# Mutating a minibinder against a plant DM2 domain

The target was a DM2 domain-containing protein from Mesangiospermae.

Target sequence: MSRVFVASRALMAAVSAAGKASSPSSPAASAAPKRGFQVPRPISPALRKFLGGPPSASRTDAMKKIWEHIKANDLQNPANKREINCDEKLKSIFNGKDKVEMMEIAKLLSPHFLKSN

Starting binder sequence: SPEEERAARREFERLLREAIREVRRRFRFYRRMFRVTEEQAEEALEDLIRIVSELLERKFRRGEEFDFEDYLGLVDLLILQRLYDLAN

Modelled complex:
Amino acid sequence: MSRVFVASRALMAAVSAAGKASSPSSPAASAAPKRGFQVPRPISPALRKFLGGPPSASRTDAMKKIWEHIKANDLQNPANKREINCDEKLKSIFNGKDKVEMMEIAKLLSPHFLKSN
Amino acid sequence: SPEEERAARREFERLLREAIREVRRRFRFYRRMFRVTEEQAEEALEDLIRIVSELLERKFRRGEEFDFEDYLGLVDLLILQRLYDLAN
């Protein structure tokens, strides 16, 4: 029993065309205020460099970029997918660690979100 | 064609329901590892579902490929990040 789905490119393209009229012409995509980990926060210089320059980011956006980086560079340990083999970019935001567990990432990332005074 | 558009919409809606069901399942599993109140957990889960829905809607609008197994890796990270923040 598998819980993995892969939508075909053709199906997703047809779905995108059908849904396009509902979204692009709207200037406001924010019907509800952002809360919690979707709220952008000022970020450390190291995290800013990792993300490509923005002065603020949400925890959600940072996690997305970290995951995209892990996947794109095949940084997961194939014998244990919850273990990440850090490259130089990840080391820069994970205290120089060579390996991190997925459960550690939130702890290691948290200091990079700065408090507003 | 209109038929293809309706089929695509139905398949997206099926995918979205499955994605949300998996978020709920994984959230309940990971939640036991953290000390959070029921109210904190419910709010966090609602936020996670909103994020998932927005991510999938964006892929839908852009016609991008969606790999569900890759998505589940991101879901795990988001859940763990939120639960850690609530417990600390």
């Amino acid at each position: 029993m598998s819980r993995v789905f892969v939508a075909s490119r053709a199906l997703m393209a047809a779905v995108s065309a059908a849904g396009k009229a509902s979204s692009p012409s709207s200037p406001a995509a924010s019907a509800a205020p952002k809360r919690g980990f979707q709220v952008p926060r000022p970020i450390s210089p190291a995290l800013r460099k990792f993300l490509g320059g923005p002065p603020s980011a949400s925890r959600t956006d940072a996690m997305k970029k970290i995951w995209e980086h892990i996947k794109a560079n095949d940084l997961q340990n194939p014998a244990n997918k919850r273990e990440i083999n850090c490259d130089e970019k990840l080391k820069s935001i994970f205290n120089g660690k060579d390996k991190v567990e997925m459960m550690e990432i939130a702890k290691l990332l948290s200091p990079h979100f700065l408090k507003s005074n | 064609s209109p038929e293809e558009e309706r089929a695509a919409r139905r398949e997206f809606e099926r995918l979205l329901r499955e994605a949300i069901r998996e978020v709920r399942r994984r959230f309940r599993f990971y939640r036991r590892m953290f000390r959070v109140t029921e109210e904190q957990a419910e709010e966090a889960l609602e936020d996670l579902i909103r994020i998932v829905s927005e991510l999938l809607e964006r892929k839908f609008r852009r016609g991008e490929e969606f790999d569900f197994e890759d998505y589940l890796g991101l879901v795990d990270l988001l859940i763990l990040q939120r639960l850690y923040d609530l417990a600390n």

All structures and binding effects here were predicted by computer, not measured in a lab.

## Design 1: L77Y

The binder's L77, in helix 3, packed against the target's M63, W67, M102 and I105. With tyrosine there, predicted binding suffered, and the starting design remained the running best.

The variant could not be placed reliably on the target. Tyrosine's rigid ring and polar hydroxyl probably suited this greasy patch less well than leucine did.

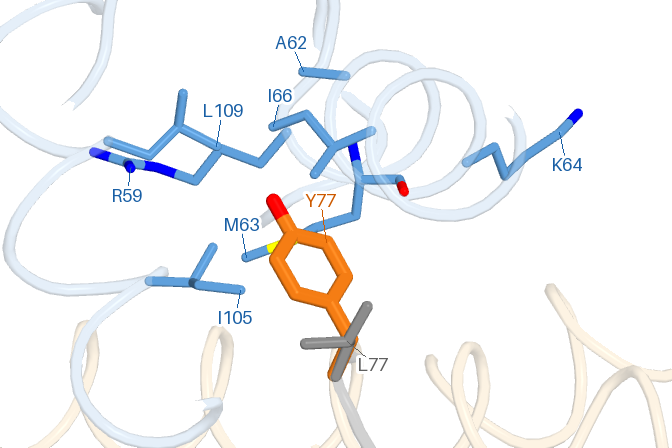
L77Y overlaid on the earlier pose near target M63, K64 and I105, with the old side chain gray, the new one orange and target residues blue. Dashes in these pictures mark polar contacts in a single prediction; some don't hold up in repeat predictions, and the text doesn't count them.

## Design 2: E11K+R25L

In the binder's helix 1, E11 rested on the target's L11, while R25 sat near a like charge, the target's R3. With E11K+R25L, the binder was predicted to hold the target less tightly, and both mutations were dropped.

No trustworthy pose emerged. Removing a charge repulsion should help in principle, but the two mutations' effects could not be separated.

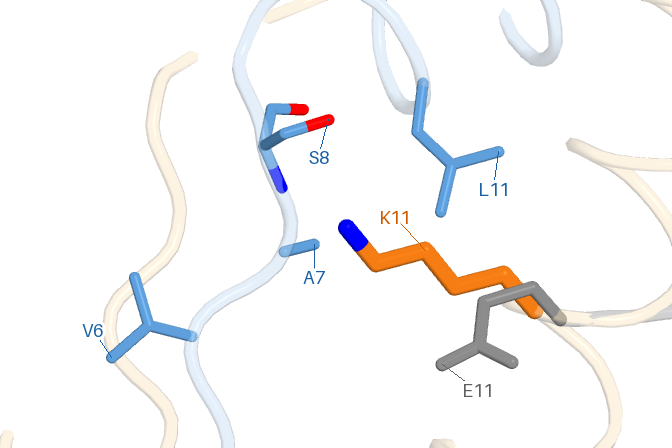
E11K overlaid on the earlier pose, beside target V6, A7, S8 and L11.

## Design 3: L78G

L78, in the binder's helix 3, leaned on the target's T60 and M63. For the glycine variant, the predicted result was a loss relative to the running best.

Its position on the target was uncertain. Glycine has no side chain to pack with and tends to loosen helices, either of which could explain the loss.

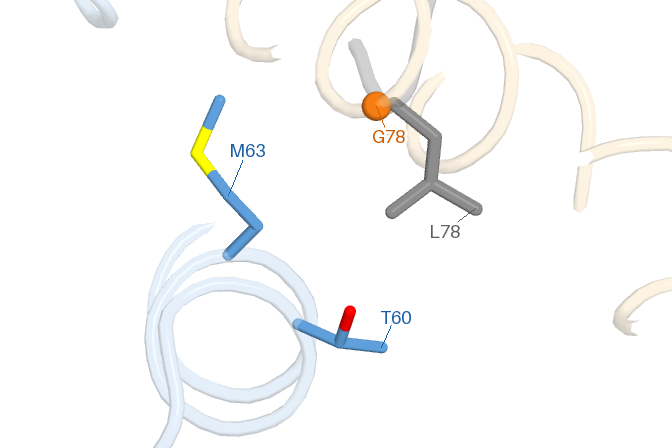
L78G with target T60 and M63.

## Design 4: L55V+E65R

The binder's L55, in helix 2, grazed the target's K64, and its loop residue E65 just reached the target's R9. The predicted effect of L55V+E65R on binding was detrimental, so neither was kept.

The model settled on no convincing arrangement. An arginine near the target's R9 may have been repelled, though the valine could also have contributed.

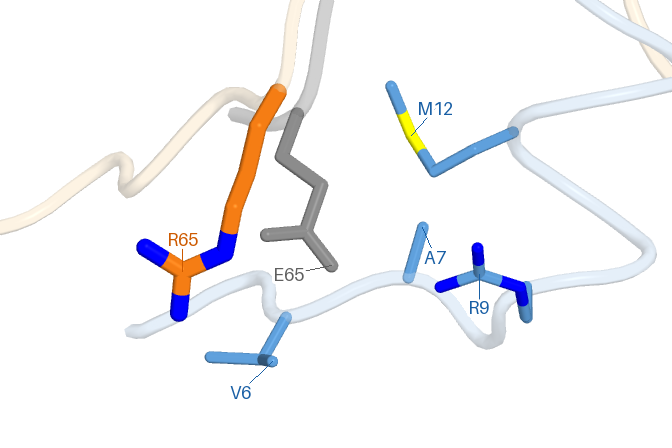
E65R near target V6, A7, R9 and M12.

## Design 5: Y84D

Late in the binder's helix 3, Y84 lay across the target's A106, K107 and S110. Once it became aspartate, the complex was expected to form less readily, and the tyrosine stayed.

There was no dependable pose to inspect. Aspartate might pair with a lysine, but it probably could not replace the broad packing surface of a ring.

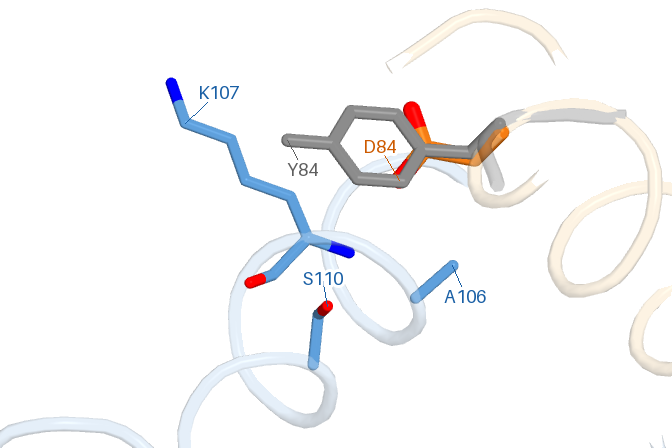
Y84D overlaid on the earlier pose, with target A106, K107 and S110.

## Design 6: R50E+E69D

The binder's R50, in helix 2, faced the target's equally positive R35, and E69, in helix 3, touched the target's V4. Following R50E+E69D, the modelled complex was more stable, and this became the running best.

E50 formed a salt bridge with the target's R35, and D69 formed one with its R3. Elsewhere, the binder's F34 and L80 picked up the target's M103 and M102, respectively, while L78 lost touch with its T60. Turning repulsion into attraction is a plausible reason for the gain, but neither mutation was tested alone.

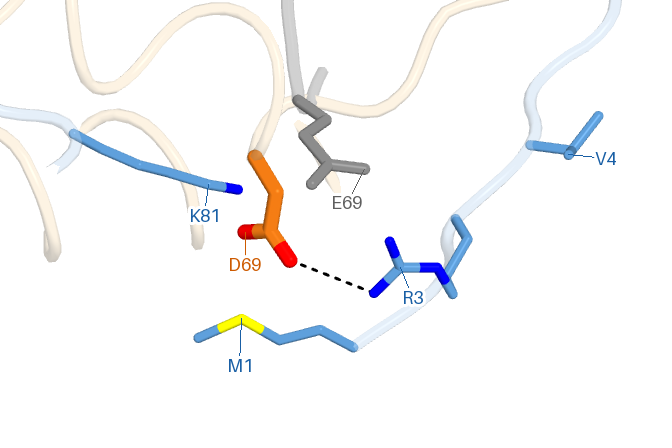
E69D with target M1, R3, V4 and K81.

## Design 7: Q81L

In the running best, Q81 of helix 3 packed on the target's R59, M63 and A106. With leucine in its place, predicted binding improved, and Q81L was carried forward.

L81 kept those neighbors and also reached the target's F37, although the contacts just gained by the binder's F34 and L80 disappeared. The site is largely nonpolar, so leucine probably filled it without the cost of burying glutamine's amide.

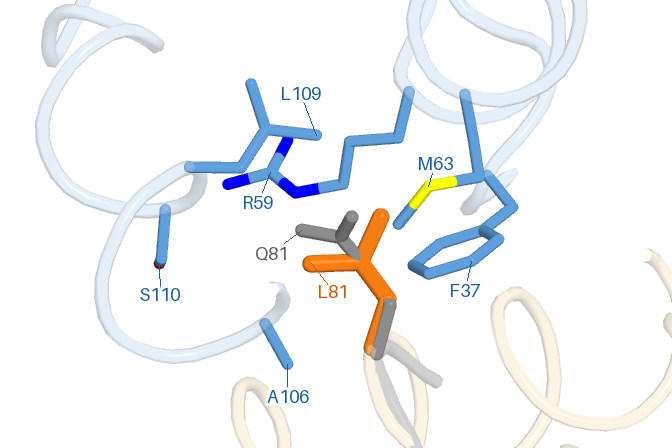
Q81L among target F37, R59, M63 and A106.

## Design 8: R14I+I51H

The binder's R14, in helix 1, had no lasting contact with the target, while I51, in helix 2, packed on the target's Q38. With R14I+I51H, the binder appeared in the model to bind far less tightly, and the pair was discarded.

I14 likewise found no steady partner, and H51 packed on the target's T60 instead of Q38. The binder's D85 also lost a hydrogen bond to the target's S110. Histidine may have fitted poorly, but an effect of R14I on the binder's own helix could not be excluded.

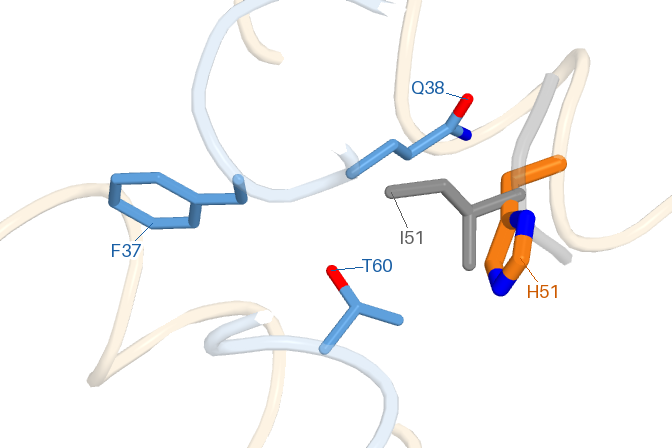
I51H with target F37, Q38 and T60.

## Design 9: L74K+Y84W

Both positions lie in the binder's helix 3, where L74 nestled against the target's M63, K64 and W67, and Y84 covered its A106, K107 and S110. For L74K+Y84W, the prediction was a large loss relative to the running best.

The variant had no reliable docked position. Lysine would bring a positive charge into a hydrophobic contact beside the target's K64, and tryptophan may have been too bulky. Either or both could have been responsible.

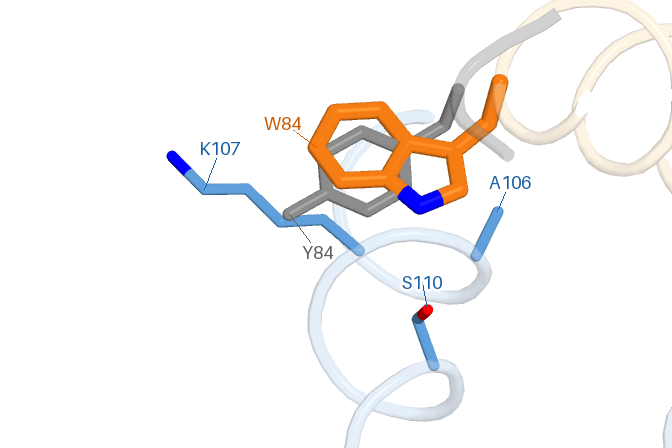
Y84W with target A106, K107 and S110.

## Design 10: D70M

D70, in the binder's helix 3, packed against the target's W67 and K71, with a backbone hydrogen bond to the former and a salt bridge to the latter. The computed effect of D70M on binding was strongly detrimental, so aspartate was retained.

Of those contacts, M70 kept only the hydrogen bond. The binder's D69 also stopped packing on the target's R3. Losing the negative charge opposite the target's K71 was the likely cost.

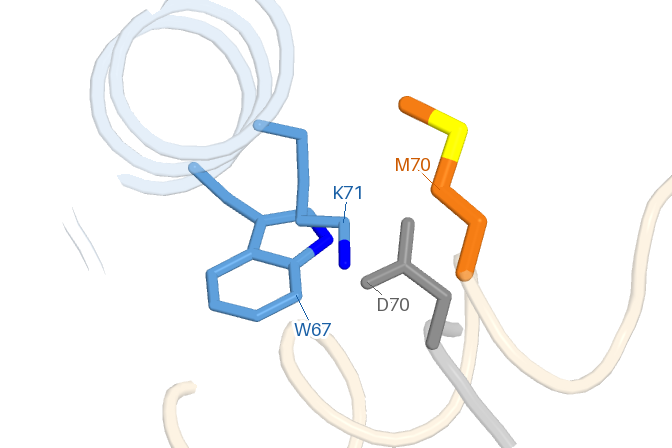
D70M beside target W67 and K71.

## Design 11: E11D+D47N

In the running best, E11 of helix 1 touched the target's F5, and D47 of helix 2 made a salt bridge with the target's R35. After E11D+D47N, the complex was predicted to form much less readily, and both were set aside.

D11 shifted to the target's L11, while N47 only brushed its Q38. The binder's Y84 and D85 both lost contact with the target's S110. Neutralizing a partner of the target's R35 plausibly hurt, though the shorter side chain at binder position 11 may have mattered too.

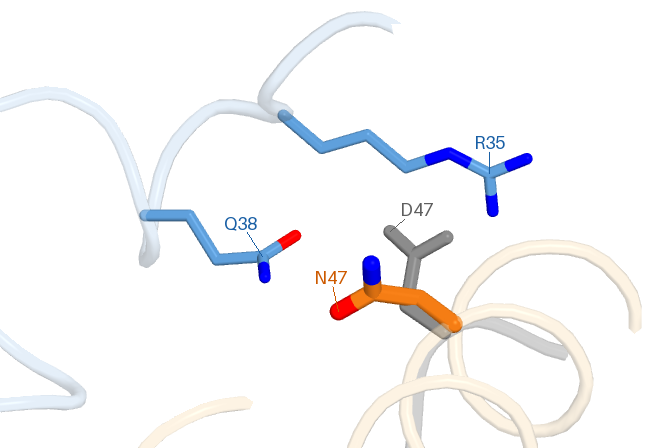
D47N near target R35 and Q38.

## Design 12: Y30V+R61Y

The binder's Y30, in helix 1, hydrogen-bonded to the target's R82, and R61, in helix 2, skimmed the target's S16, G19 and S23. Following Y30V+R61Y, the modelled complex was far less stable, leaving the running best unchanged.

V30 made no persistent contact. Y61 packed on the target's V15, and the binder's L48 reached its F37. The new packing may not have made up for the lost tyrosine hydrogen bond, though neither mutation was isolated.

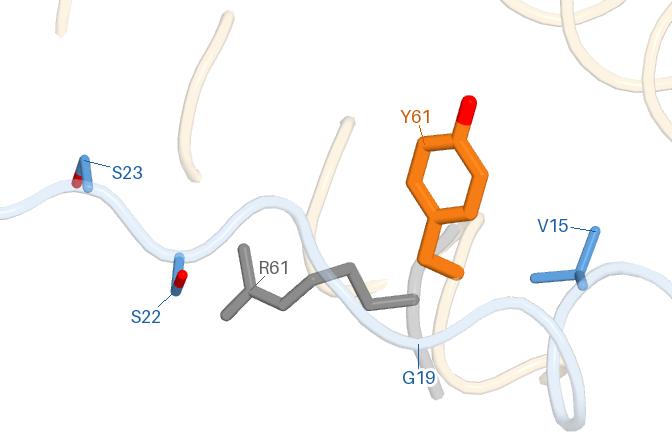
R61Y with target V15, G19, S22 and S23.

## Design 13: L77R

The binder's L77 still sat among the target's M63, W67, M102 and I105. With arginine at this helix 3 position, predicted binding suffered badly, and the mutation was rejected.

No credible pose was found. As with tyrosine, a larger and more polar side chain probably fitted this nonpolar site poorly, here with the added cost of burying a charge.

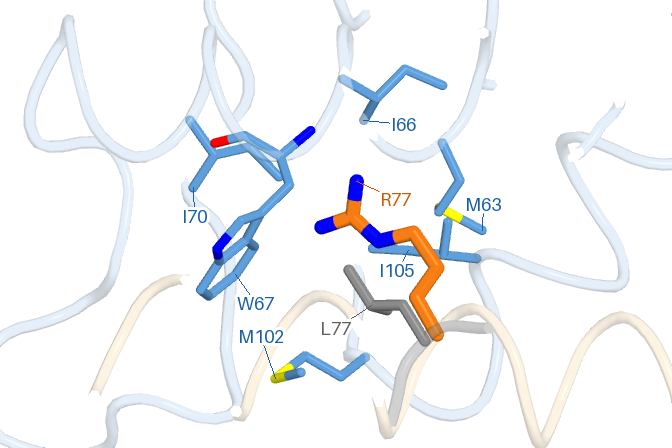
L77R overlaid on the earlier pose, near target M63, W67, M102 and I105.

## Design 14: L55D

L55, in the binder's helix 2, made only glancing contact with the target's K64. With L55D, the binder was predicted to grip the target more tightly, and this became the running best.

D55 formed a salt bridge with that lysine, and the binder's Y30 gained packing on the target's M103. A marginal hydrophobic contact had become a charge pair, which valine in design 4 could not offer. The bond from the binder's D85 to the target's S110 vanished here too, suggesting it was dispensable.

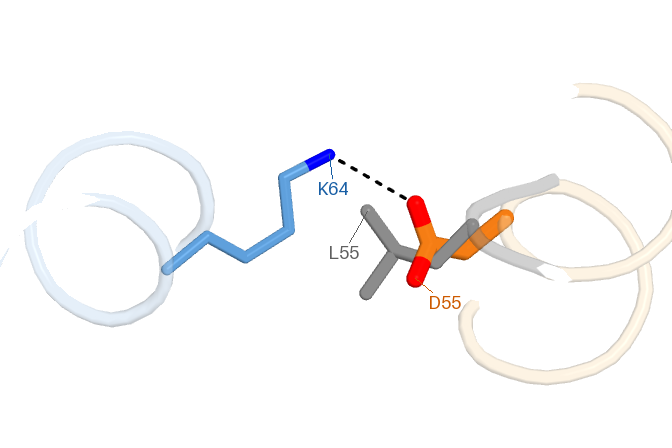
L55D beside target K64.

## Design 15: I51V+R82H

The binder's I51, in helix 2, now packed on the target's F37 and Q38, and its R82, in helix 3, also rested on F37. For I51V+R82H, predicted binding was about level with the running best, which stayed in place.

V51 touched the target's Q38 and T60, and H82 kept the F37 contact. The binder's E46 gained a salt bridge to the target's R35 and D47 a hydrogen bond to its Q38, while L81 lost its A106. These shifts may have roughly cancelled.

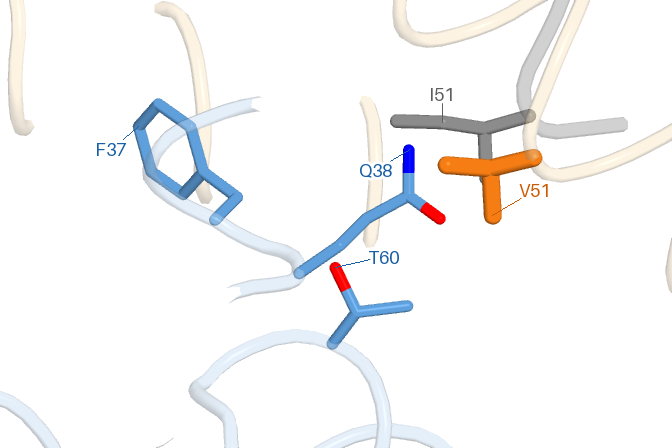
I51V with target F37, Q38 and T60.

## Design 16: R82H

Here only the binder's R82, which lay against the target's F37, was changed. The predicted effect of R82H on binding was essentially neutral, and it was not adopted.

Histidine packed on the same ring, so this contact apparently did not require arginine. Together with design 15, this suggested that I51V was also tolerated.

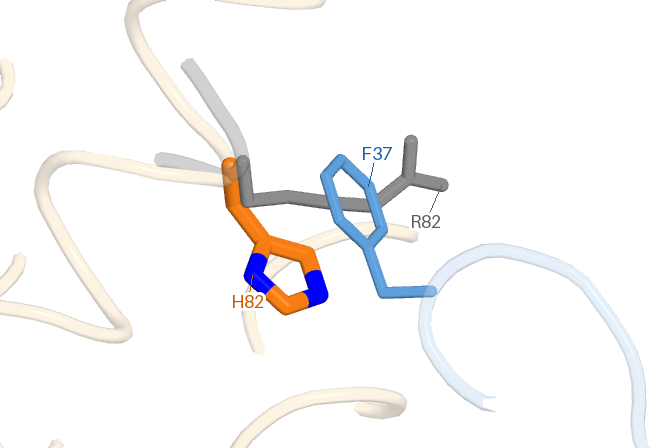
R82H against target F37.

## Design 17: L77F

This mutation put phenylalanine where the binder's L77 met the target's M63, W67, M102 and I105. After L77F, the complex was expected to form far less readily, and leucine was kept.

F77 touched the same residues. The binder's E5, F34 and D76 gained packing, while Y30 lost the target's M103, so the contacts alone did not explain the drop. Since tyrosine and arginine also fared worse, the site probably selected for leucine's size and shape as well as its greasiness.

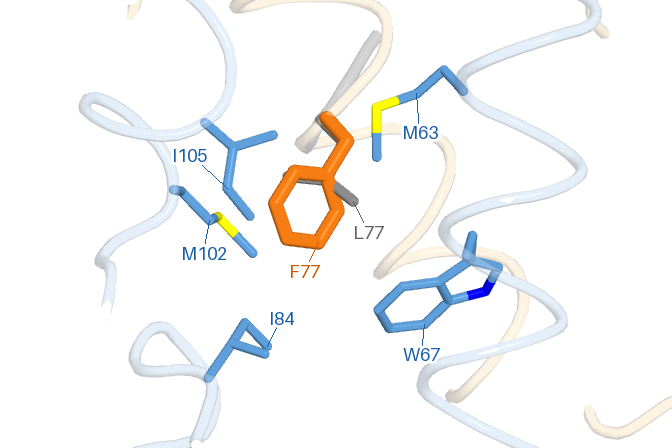
L77F among target M63, W67, M102 and I105.

## The final binder

The best binder overall was design 14, carrying R50E+L55D+E69D+Q81L, and it was predicted to bind far better than the starting design. Its interface was modelled with confidence, although the salt bridges first seen for E50 and D69 were not among its final contacts.

Final binder sequence: SPEEERAARREFERLLREAIREVRRRFRFYRRMFRVTEEQAEEALEDLIEIVSEDLERKFRRGEEFDFDDYLGLVDLLILLRLYDLAN

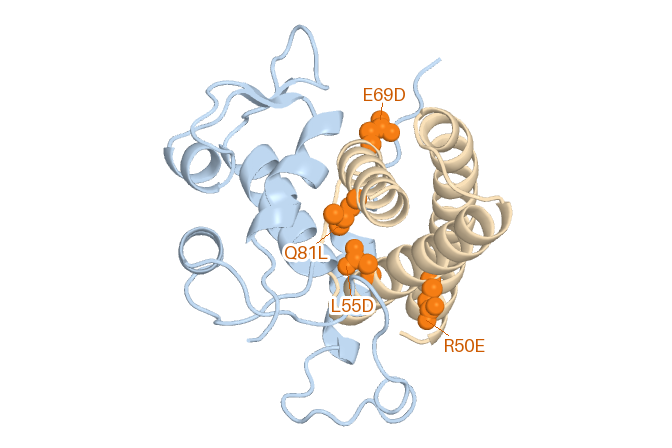
The whole final complex, with the target pale blue, the binder pale orange and side chains that differ from the start shown as orange spheres.

## What this target wants from a binder

The predictions favored a hydrophobic face on the binder's helix 3, with L74, L77, L78 and L81 gathered around the target's M63. Leucine beat every replacement tried at position 77 and improved on glutamine at 81. Farther along, the binder's Y84 covered the target's A106, K107 and S110, and Y30 in helix 1 reached its R82 and M103.

Around that core, the predictions favored acidic side chains facing the target's positive charges: binder D55 opposite K64, D70 opposite K71 and D47 opposite R35, plus E50 and D69 as a pair. There was some latitude for valine at binder position 51 and histidine at 82.

The changes to avoid, by these predictions, were aromatic or charged bulk at binder position 77, glycine at 78, aspartate at 84 and loss of the acid at 70. Lysine at 74 and removal of D47 or Y30 were also suspect, though each was tried only alongside another mutation.